User: The target is a response regulator receiver protein from Paenibacillus, and the binder is a nanobody. Where do they meet?

Target sequence: MEKQQDTILISAPTKAGEAFIRQLLLREIPFAVLANNPAEGERASRLGCKDVIMIDTRDEQTWVLPERPIGKVFLFENSLNLCCRYLRICRTWTSASIYVITNSGNPRLIYRGLGADVVLHTNHDRVDFLIAALLD

Starting nanobody: EVQLVESGGGVVQPGGSLRLSCAASGFTLSDEDMYWYRQAAGIERELIAAIGPGGETAYVDSVKGRFTISRDNSENTMYLQMNSLRAEDTGLYYCATLLRRPGEPARNYWGQGTLVTVSS

The two are predicted to dock like this:
């Protein structure tokens, strides 16, 4: 599996995550969306996403390595438990940076221990600043 | 034309405070997302804080609650107030922004960095 120039992967169950997807679509930056159930997949399709990877985070047999190389990962936290499950999965898929974006005021120390490289605490849903991280 | 100049670094004891400045020229700082990065020896630069045009902020978990990003639009200057400094905060601190110049694609602009050393 090759690493550099790899597919950007996004889990976007939040308004901030949807805003990020809209920014990538506007800029014609290719990406894939990780969906944990059909409703999430349908939501991604309605936003205009064409590349959706379906898994069941409670069934390890569905955690099959995608047939394409996975690069940077952006996980928009909706809940602690779901985000932890996504981290465990995605860390096995990529050696590139994994970002977690959280609006929680509470510490999220567990994410670093599960392999997140960057945990960003924000007080808003605006995510334009993350585009710079993609271009870096 | 576009320039970012950091200042305010120095040597400080653990638990101490420093205030970094980033003076911008060639663009209006208040119109842009602005970033602080740091680089410890032997590792890649890491984003530590960001501030947007509306005052929206983001911080990495290792600095949240200890560092405060801010700006003064009248001076076209961004700041990083660093409190409760730890040895792990030692490194070069850079300010940065993503700008689109006329006729060019957007790209990152960086300052030269200011050194912060936290040691006893």
């Amino acid at each position: 599996m090759e690493k550099q120039q790899d597919t950007i992967l996004i889990s976007a169950p939040t308004k901030a995550g949807e805003a990020f997807i809209r920014q990538l679509l506007l800029r014609e930056i290719p990406f894939a969306v990780l969906a944990n159930n059909p409703a999430e997949g349908e939501r991604a399709s309605r936003l205009g996403c064409k590349d959706v990877i379906m898994i069941d985070t409670r069934d390890e047999q569905t955690w099959v390595l995608p047939e394409r190389p996975i690069g940077k990962v952006f996980l928009f936290e909706n809940s602690l438990n779901l985000c932890c499950r996504y981290l465990r999965i995605c860390r096995t898929w990529t050696s590139a940076s994994i970002y977690v974006i959280t609006n929680s005021g509470n510490p999220r120390l567990i994410y670093r221990g599960l392999g997140a490289d960057v945990v960003l605490h924000t007080n808003h849903d605006r995510v334009d600043f993350l585009i710079a991280a993609l271009l870096d | 034309e576009v320039q970012l100049v950091e200042s305010g670094g120095g040597v400080v004891q653990p638990g101490g405070s420093l205030r970094l400045s980033c003076a911008a020229s060639g663009f209006t700082l208040s119109d842009e997302d602005m970033y602080w990065y740091r680089q410890a020896a032997g590792i890649e630069r890491e984003l530590i804080a960001a501030i947007g045009p509306g005052g929206e902020t983001a911080y990495v978990d290792s600095v949240k609650g200890r560092f405060t990003i801010s700006r003064d639009n009248s001076e076209n200057t961004m700041y990083l107030q660093m409190n409760s400094l730890r040895a792990e905060d030692t490194g070069l601190y850079y300010c940065a922004t993503l700008l689109r110049r006329p006729g060019e694609p957007a790209r990152n602009y960086w300052g030269q960095g200011t050194l912060v050393t936290v040691s006893s």

Reply: The structures and outcomes described here are all computed, and none is measured. Numbering runs sequentially along each chain. The site spans a target strand (Val119 to Thr122), the following loop (Asn123 to Arg126) and a helix bearing Phe129 and Ala132. The nanobody's CDR2 and adjacent framework hydrogen-bond along the strand and loop, while its Asp33, Tyr35, Ala50 and Ala58 gather around target Phe129.

User: Each step mutates the incumbent, the best nanobody so far. What happens with Asp33Glu plus Tyr59Pro?

Reply: Asp33, in CDR1, forms a salt bridge with target Arg126 and touches Phe129; Tyr59, in CDR2, shares a backbone hydrogen bond with target His121. The pair gives a large predicted loss, with no reliable pose. Proline lacks a backbone NH and may disrupt strand pairing, though the longer glutamate could contribute.

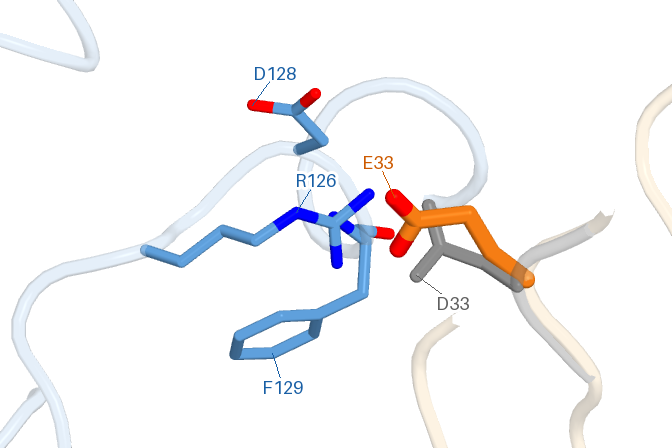
Asp33Glu is overlaid on the incumbent's pose, with the old side chain gray, the new one orange, and target Arg126, Asp128 and Phe129 blue. The close-ups each come from a single predicted structure, whose polar contacts are dashed; the text goes by what most predictions agree on, which may be fewer bonds.

User: What about Ala58Val?

Reply: Ala58, in CDR2, rests its methyl group against target Phe129. Valine is predicted to impair binding severely, and the nanobody cannot be placed with confidence. The two extra methyl groups may crowd the interface.

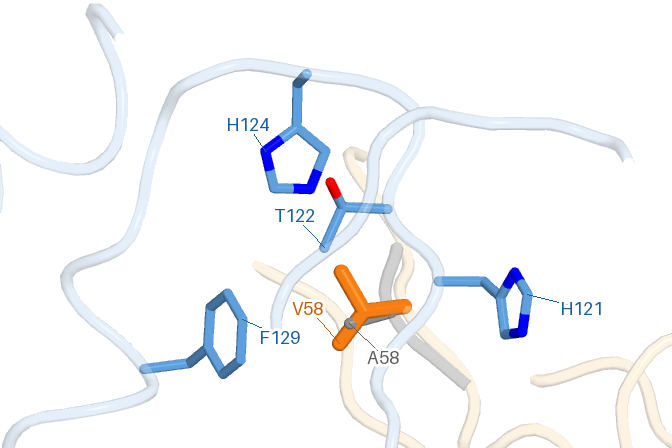
Ala58Val is overlaid on the incumbent's pose beside target His121, Thr122, His124 and Phe129.

User: And Gly52Leu with Asn108Ser?

Reply: Gly52, in CDR2, grazes target Arg126, and the binder's Asn108, in CDR3, brushes target Ala132, Leu135 and Asp136. The predicted loss is large, and no convincing complex emerges. Leucine may need room that glycine does not, but the two effects cannot be separated.

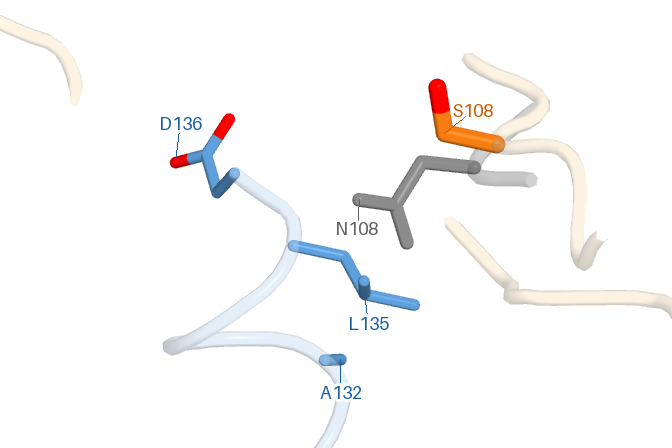
Asn108Ser is superimposed on the incumbent's pose near target Ala132, Leu135 and Asp136.

User: How do Gly52Ser and Glu56Lys fare?

Reply: Gly52 only skims target Arg126, whereas Glu56, also in CDR2, forms a salt bridge with that arginine and lies against target His124. Together the mutations are predicted to impair binding greatly, leaving the pose uncertain. Lysine plausibly turns attraction into repulsion, and serine may add crowding.

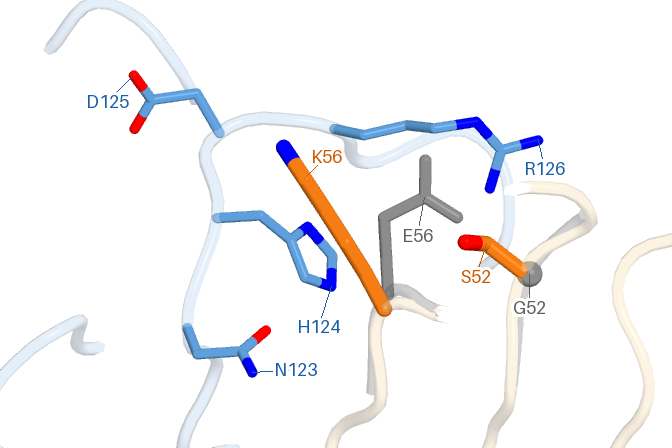
Gly52Ser and Glu56Lys are overlaid on the incumbent's pose by target Asn123, His124, Asp125 and Arg126.

User: What of Thr57Gln with Ala58Thr?

Reply: In CDR2, the Thr57 backbone hydrogen-bonds to target Asn123 and His124, while Ala58 meets target Phe129. A large predicted loss follows, without a dependable pose. Threonine branches like valine and may fit position 58 as poorly, although the glutamine could also matter.

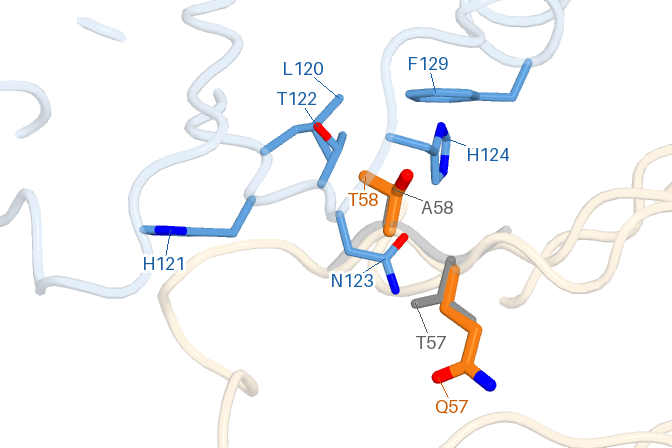
Thr57Gln and Ala58Thr are overlaid on the incumbent's pose near target Leu120 to His124 and Phe129.

User: And Ala58Asn alone?

Reply: This replaces the methyl touching target Phe129 with a larger, polar side chain. Binding is predicted to be strongly impaired, and placement is unreliable. An amide is probably costly to bury beside that ring.

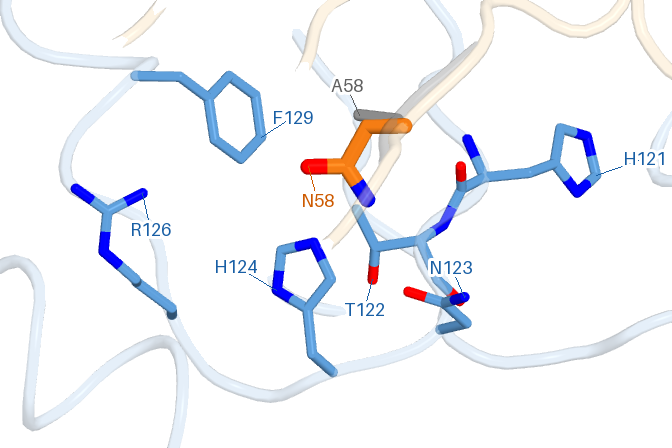
Ala58Asn is superimposed on the incumbent's pose by target His121 to His124, Arg126 and Phe129.

User: What does Ala58Gln do?

Reply: The same contact with target Phe129 passes to a longer, more flexible amide. It too brings a large predicted loss and no settled pose. Since both polar and nonpolar replacements suffer, size is the likelier common cause.

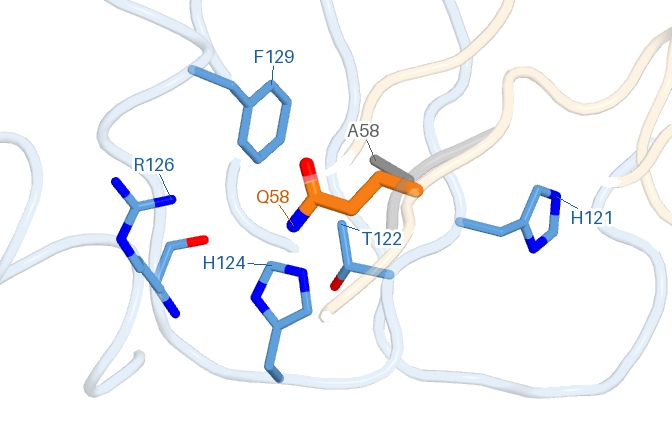
Ala58Gln is overlaid on the incumbent's pose near target His121, Thr122, His124, Arg126 and Phe129.

User: How about Leu98Tyr with Arg101Leu?

Reply: Both sit in CDR3, where Leu98 leans on target Ala132 and Leu135 and Arg101 makes no lasting contact. The pair gives a predicted gain and becomes the incumbent. Tyr98 touches target Leu135, while Leu101 stays unengaged. Elsewhere, framework Asp61 adds hydrogen bonds to target His121 and the target Arg108 backbone, and Thr57 loses its bond to target His124. The nanobody may be settling differently along the strand, but neither mutation can take sole credit.

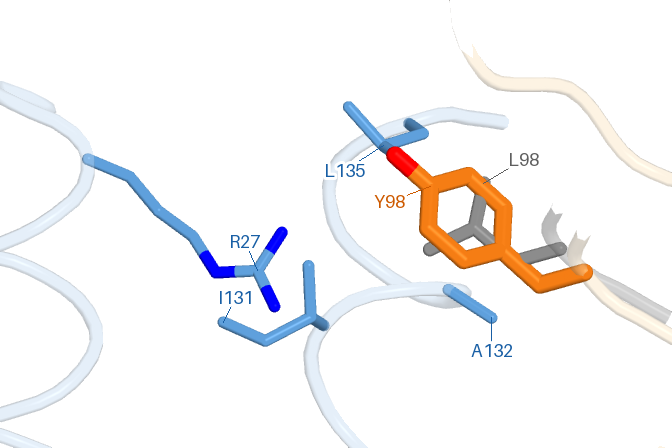
Leu98Tyr is shown with target Arg27, Ile131, Ala132 and Leu135.

User: What follows from Tyr98Asp?

Reply: Tyr98 lies against target Leu135. Aspartate is predicted to impair binding severely, with no trustworthy pose. A short, charged side chain probably suits this hydrophobic patch poorly.

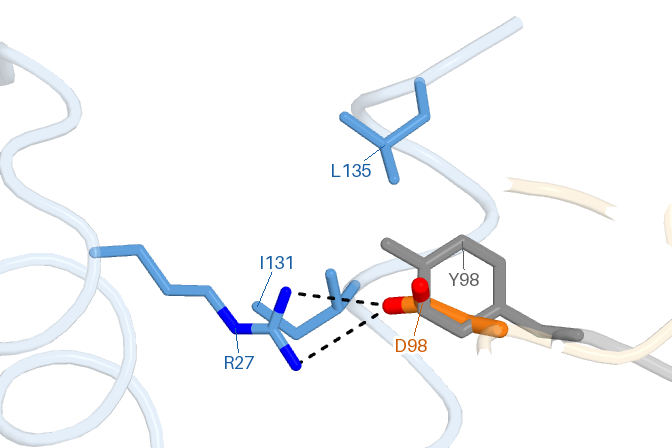
Tyr98Asp is shown with target Arg27, Ile131 and Leu135.

User: And Gly52Tyr?

Reply: Gly52 makes only glancing contact with target Arg126. The result is a large predicted loss and an unresolved pose. This isolates position 52, suggesting that it lacks room for a ring or needs glycine's backbone freedom.

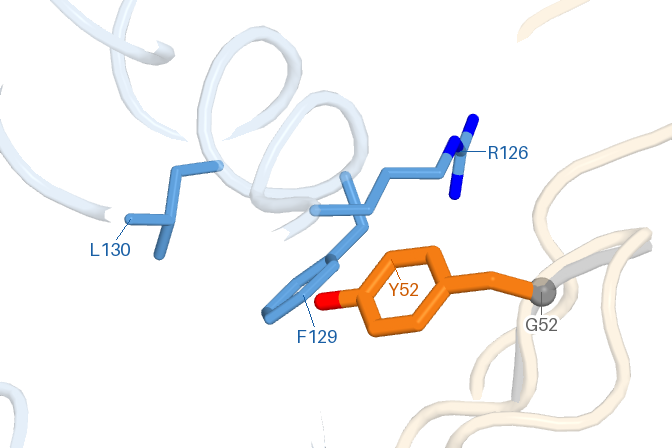
Gly52Tyr is overlaid on the incumbent's pose beside target Arg126, Phe129 and Leu130.

User: What about Thr57Gln with Ala58His?

Reply: Thr57 now hydrogen-bonds to target Asn123 through both backbone and side chain, and Ala58 still touches target Phe129. The predicted loss is again large, with no credible placement. Histidine may overfill the space, and glutamine may forfeit threonine's side-chain bond.

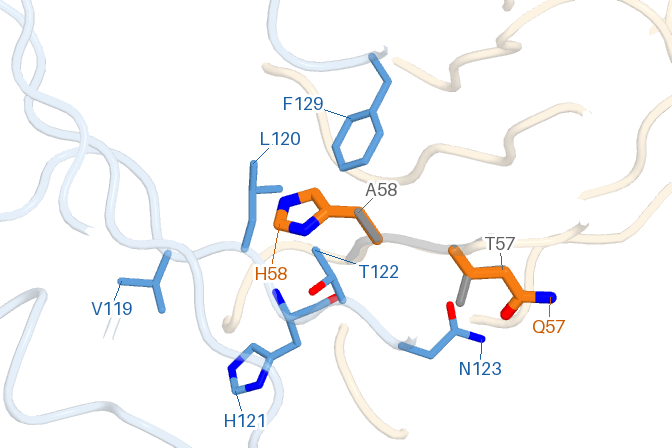
Thr57Gln and Ala58His are superimposed on the incumbent's pose near target Val119 to Asn123 and Phe129.

User: How does Asp33Asn fare?

Reply: Asp33 pairs with the charge of target Arg126 and contacts Phe129. Asparagine is predicted to improve binding and joins the incumbent. It keeps the Phe129 contact but gives up the salt bridge, and the binder's Glu56 now lies near the like-charged target Asp128. Those contacts do not explain the gain; one possibility is that shedding a negative charge near Asp128 outweighs the lost bridge.

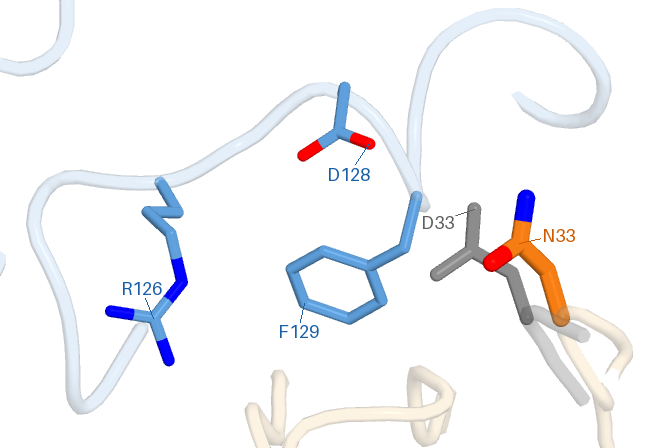
Asp33Asn is shown with target Arg126, Asp128 and Phe129.

User: And Gly52Ile with Gly55Asn?

Reply: These CDR2 glycines lightly touch target Phe129 and Asn123, respectively. Replacing both causes a large predicted loss. Ile52 presses on target Arg126 and Phe129, while Asn55 finds no steady partner. The binder's Asn33 and Pro53 gain hydrogen bonds, but Tyr35 and Leu47 leave target Ala133, and Glu56 no longer nestles against target Arg126. Added bulk may shift the interface, so new contacts need not mean a better fit.

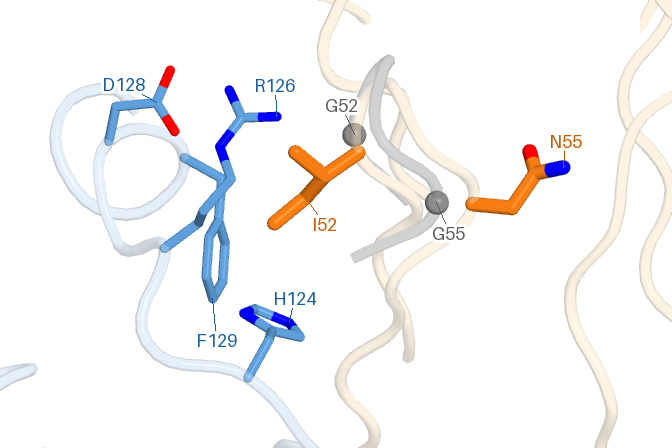
Gly52Ile and Gly55Asn are shown with target His124, Arg126, Asp128 and Phe129.

User: What do Ile51Leu and Gly52Asp do?

Reply: Both original CDR2 residues just graze target Phe129. The mutations are predicted to impair binding greatly, and no clear pose remains. A carboxylate by the ring may be unfavorable, though every variant replacing Gly52 has suffered, and the leucine's share is unknown.

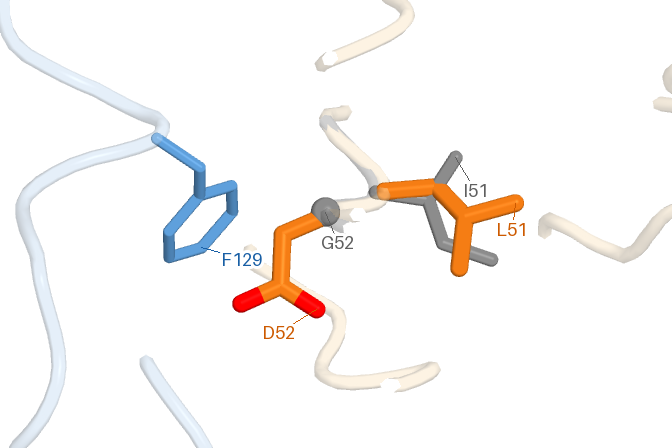
Ile51Leu and Gly52Asp are overlaid on the incumbent's pose beside target Phe129.

User: How about Ala58Leu with Leu101Arg?

Reply: Ala58 now tucks among target Thr122, Phe129 and Leu130, while Leu101 has no regular contact. This step is a large predicted loss. Leu58 trades target Thr122 for Leu120, which the binder's Val60 also reaches, and Arg101 stays unengaged. Leucine probably forces a rearrangement along the strand, but the restored arginine cannot be cleared of a role.

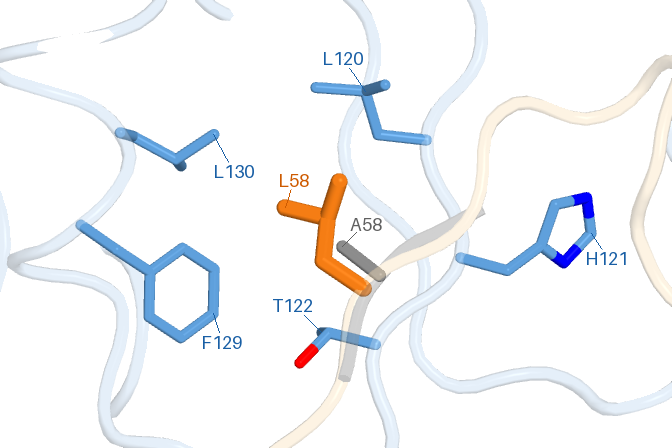
Ala58Leu is shown with target Leu120, His121, Thr122, Phe129 and Leu130.

User: And Thr57Pro with Tyr98Leu?

Reply: Thr57 hydrogen-bonds to target Asn123, and Tyr98 now rests on target Ala132. Binding is predicted to be badly impaired, with no assured pose. Proline removes both the backbone NH and the hydroxyl, likely breaking the link to Asn123; losing the tyrosine may add to the cost.

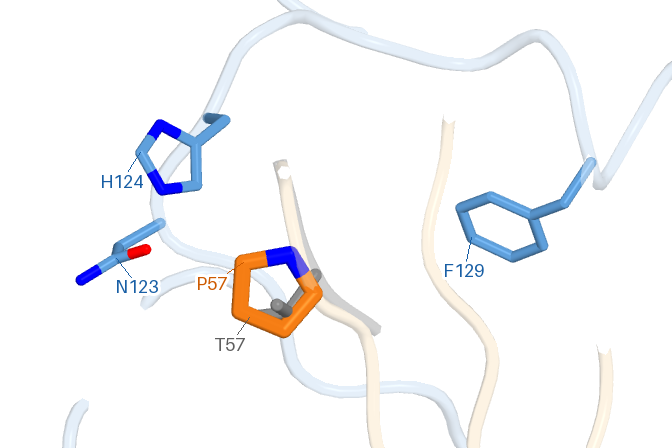
Thr57Pro is shown with target Asn123, His124 and Phe129.

User: What happens with Asn108Trp?

Reply: The binder's Asn108 scarcely reaches target Asp136. Tryptophan yields a predicted gain and is carried forward. It lies against target Ala132, Ala133 and Asp136 and hydrogen-bonds to Asp136. The small alanines probably leave a shallow surface that a broad ring covers well.

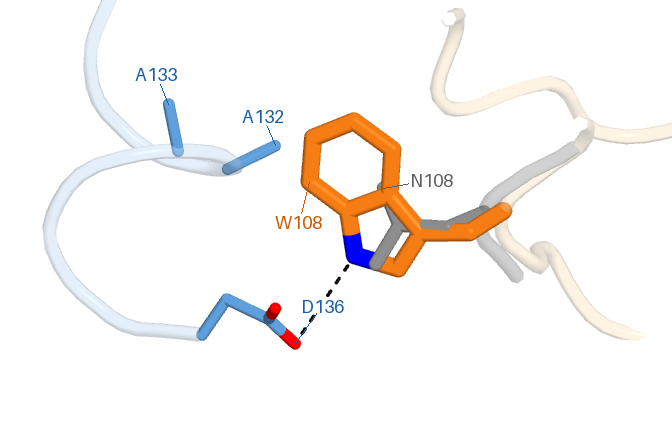
Asn108Trp is shown with target Ala132, Ala133 and Asp136.

User: And Ala58Val on this incumbent?

Reply: Ala58 sits among target Thr122, Phe129 and Leu130. Valine once more gives a large predicted loss. It keeps those partners and adds target Leu120, but Leu47 loses target Ala133 and Glu56 loses target Phe129. Although Tyr35 and Thr57 pick up contacts, even this modest enlargement seems to push the surfaces out of their best fit.

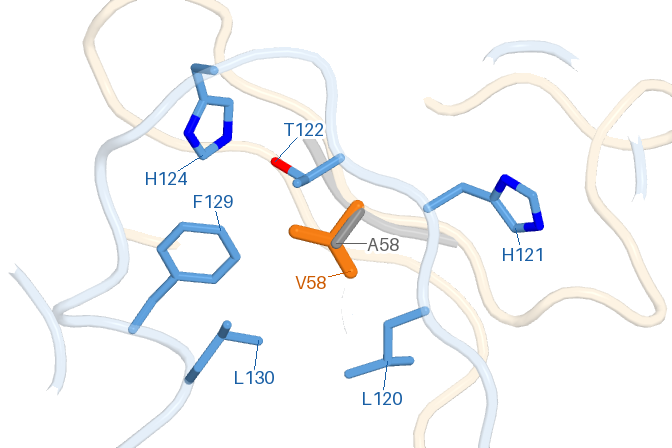
Ala58Val is shown with target Leu120, His121, Thr122, His124, Phe129 and Leu130.

User: Which design ranks highest overall?

Reply: The incumbent carrying Asp33Asn, Leu98Tyr, Arg101Leu and Asn108Trp, which shows a large predicted gain over the start and a confidently modelled interface.

Its sequence: EVQLVESGGGVVQPGGSLRLSCAASGFTLSDENMYWYRQAAGIERELIAAIGPGGETAYVDSVKGRFTISRDNSENTMYLQMNSLRAEDTGLYYCATYLRLPGEPARWYWGQGTLVTVSS

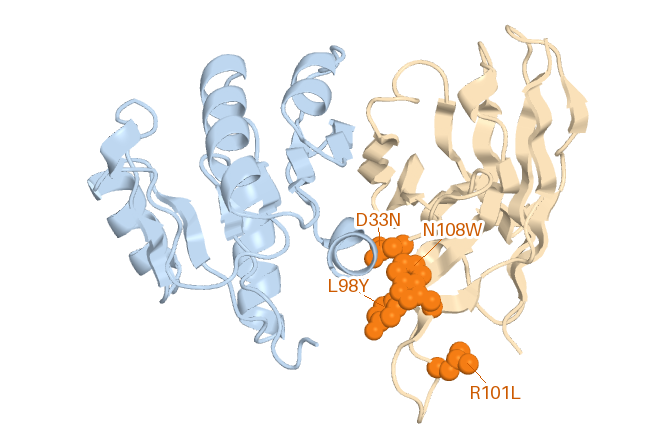
The whole complex shows the target in pale blue and the binder in pale orange, with side chains that differ from the start as orange spheres.

User: What does this target want from a binder?

Reply: The predictions favor a close backbone fit along the target's strand and loop, with binder Thr57, Tyr59 and Asp61 bonded to target Asn123, His121 and Val119, respectively. Around target Phe129 they favor small residues, above all Ala58 and Gly52, and neutral asparagine over aspartate at binder position 33. Glu56 supplies the salt bridge to target Arg126, though its value is never isolated. At target Ala132 and Ala133, the favored design offers broad hydrophobic side chains: Tyr35, Leu47, Trp108 and Tyr98, the last of which arrives together with Leu101.

They argue against anything larger at binder position 52 or 58, and against aspartate at 98. Proline at 57 or 59 and lysine at 56 also look unfavorable, although that evidence comes only from paired mutations.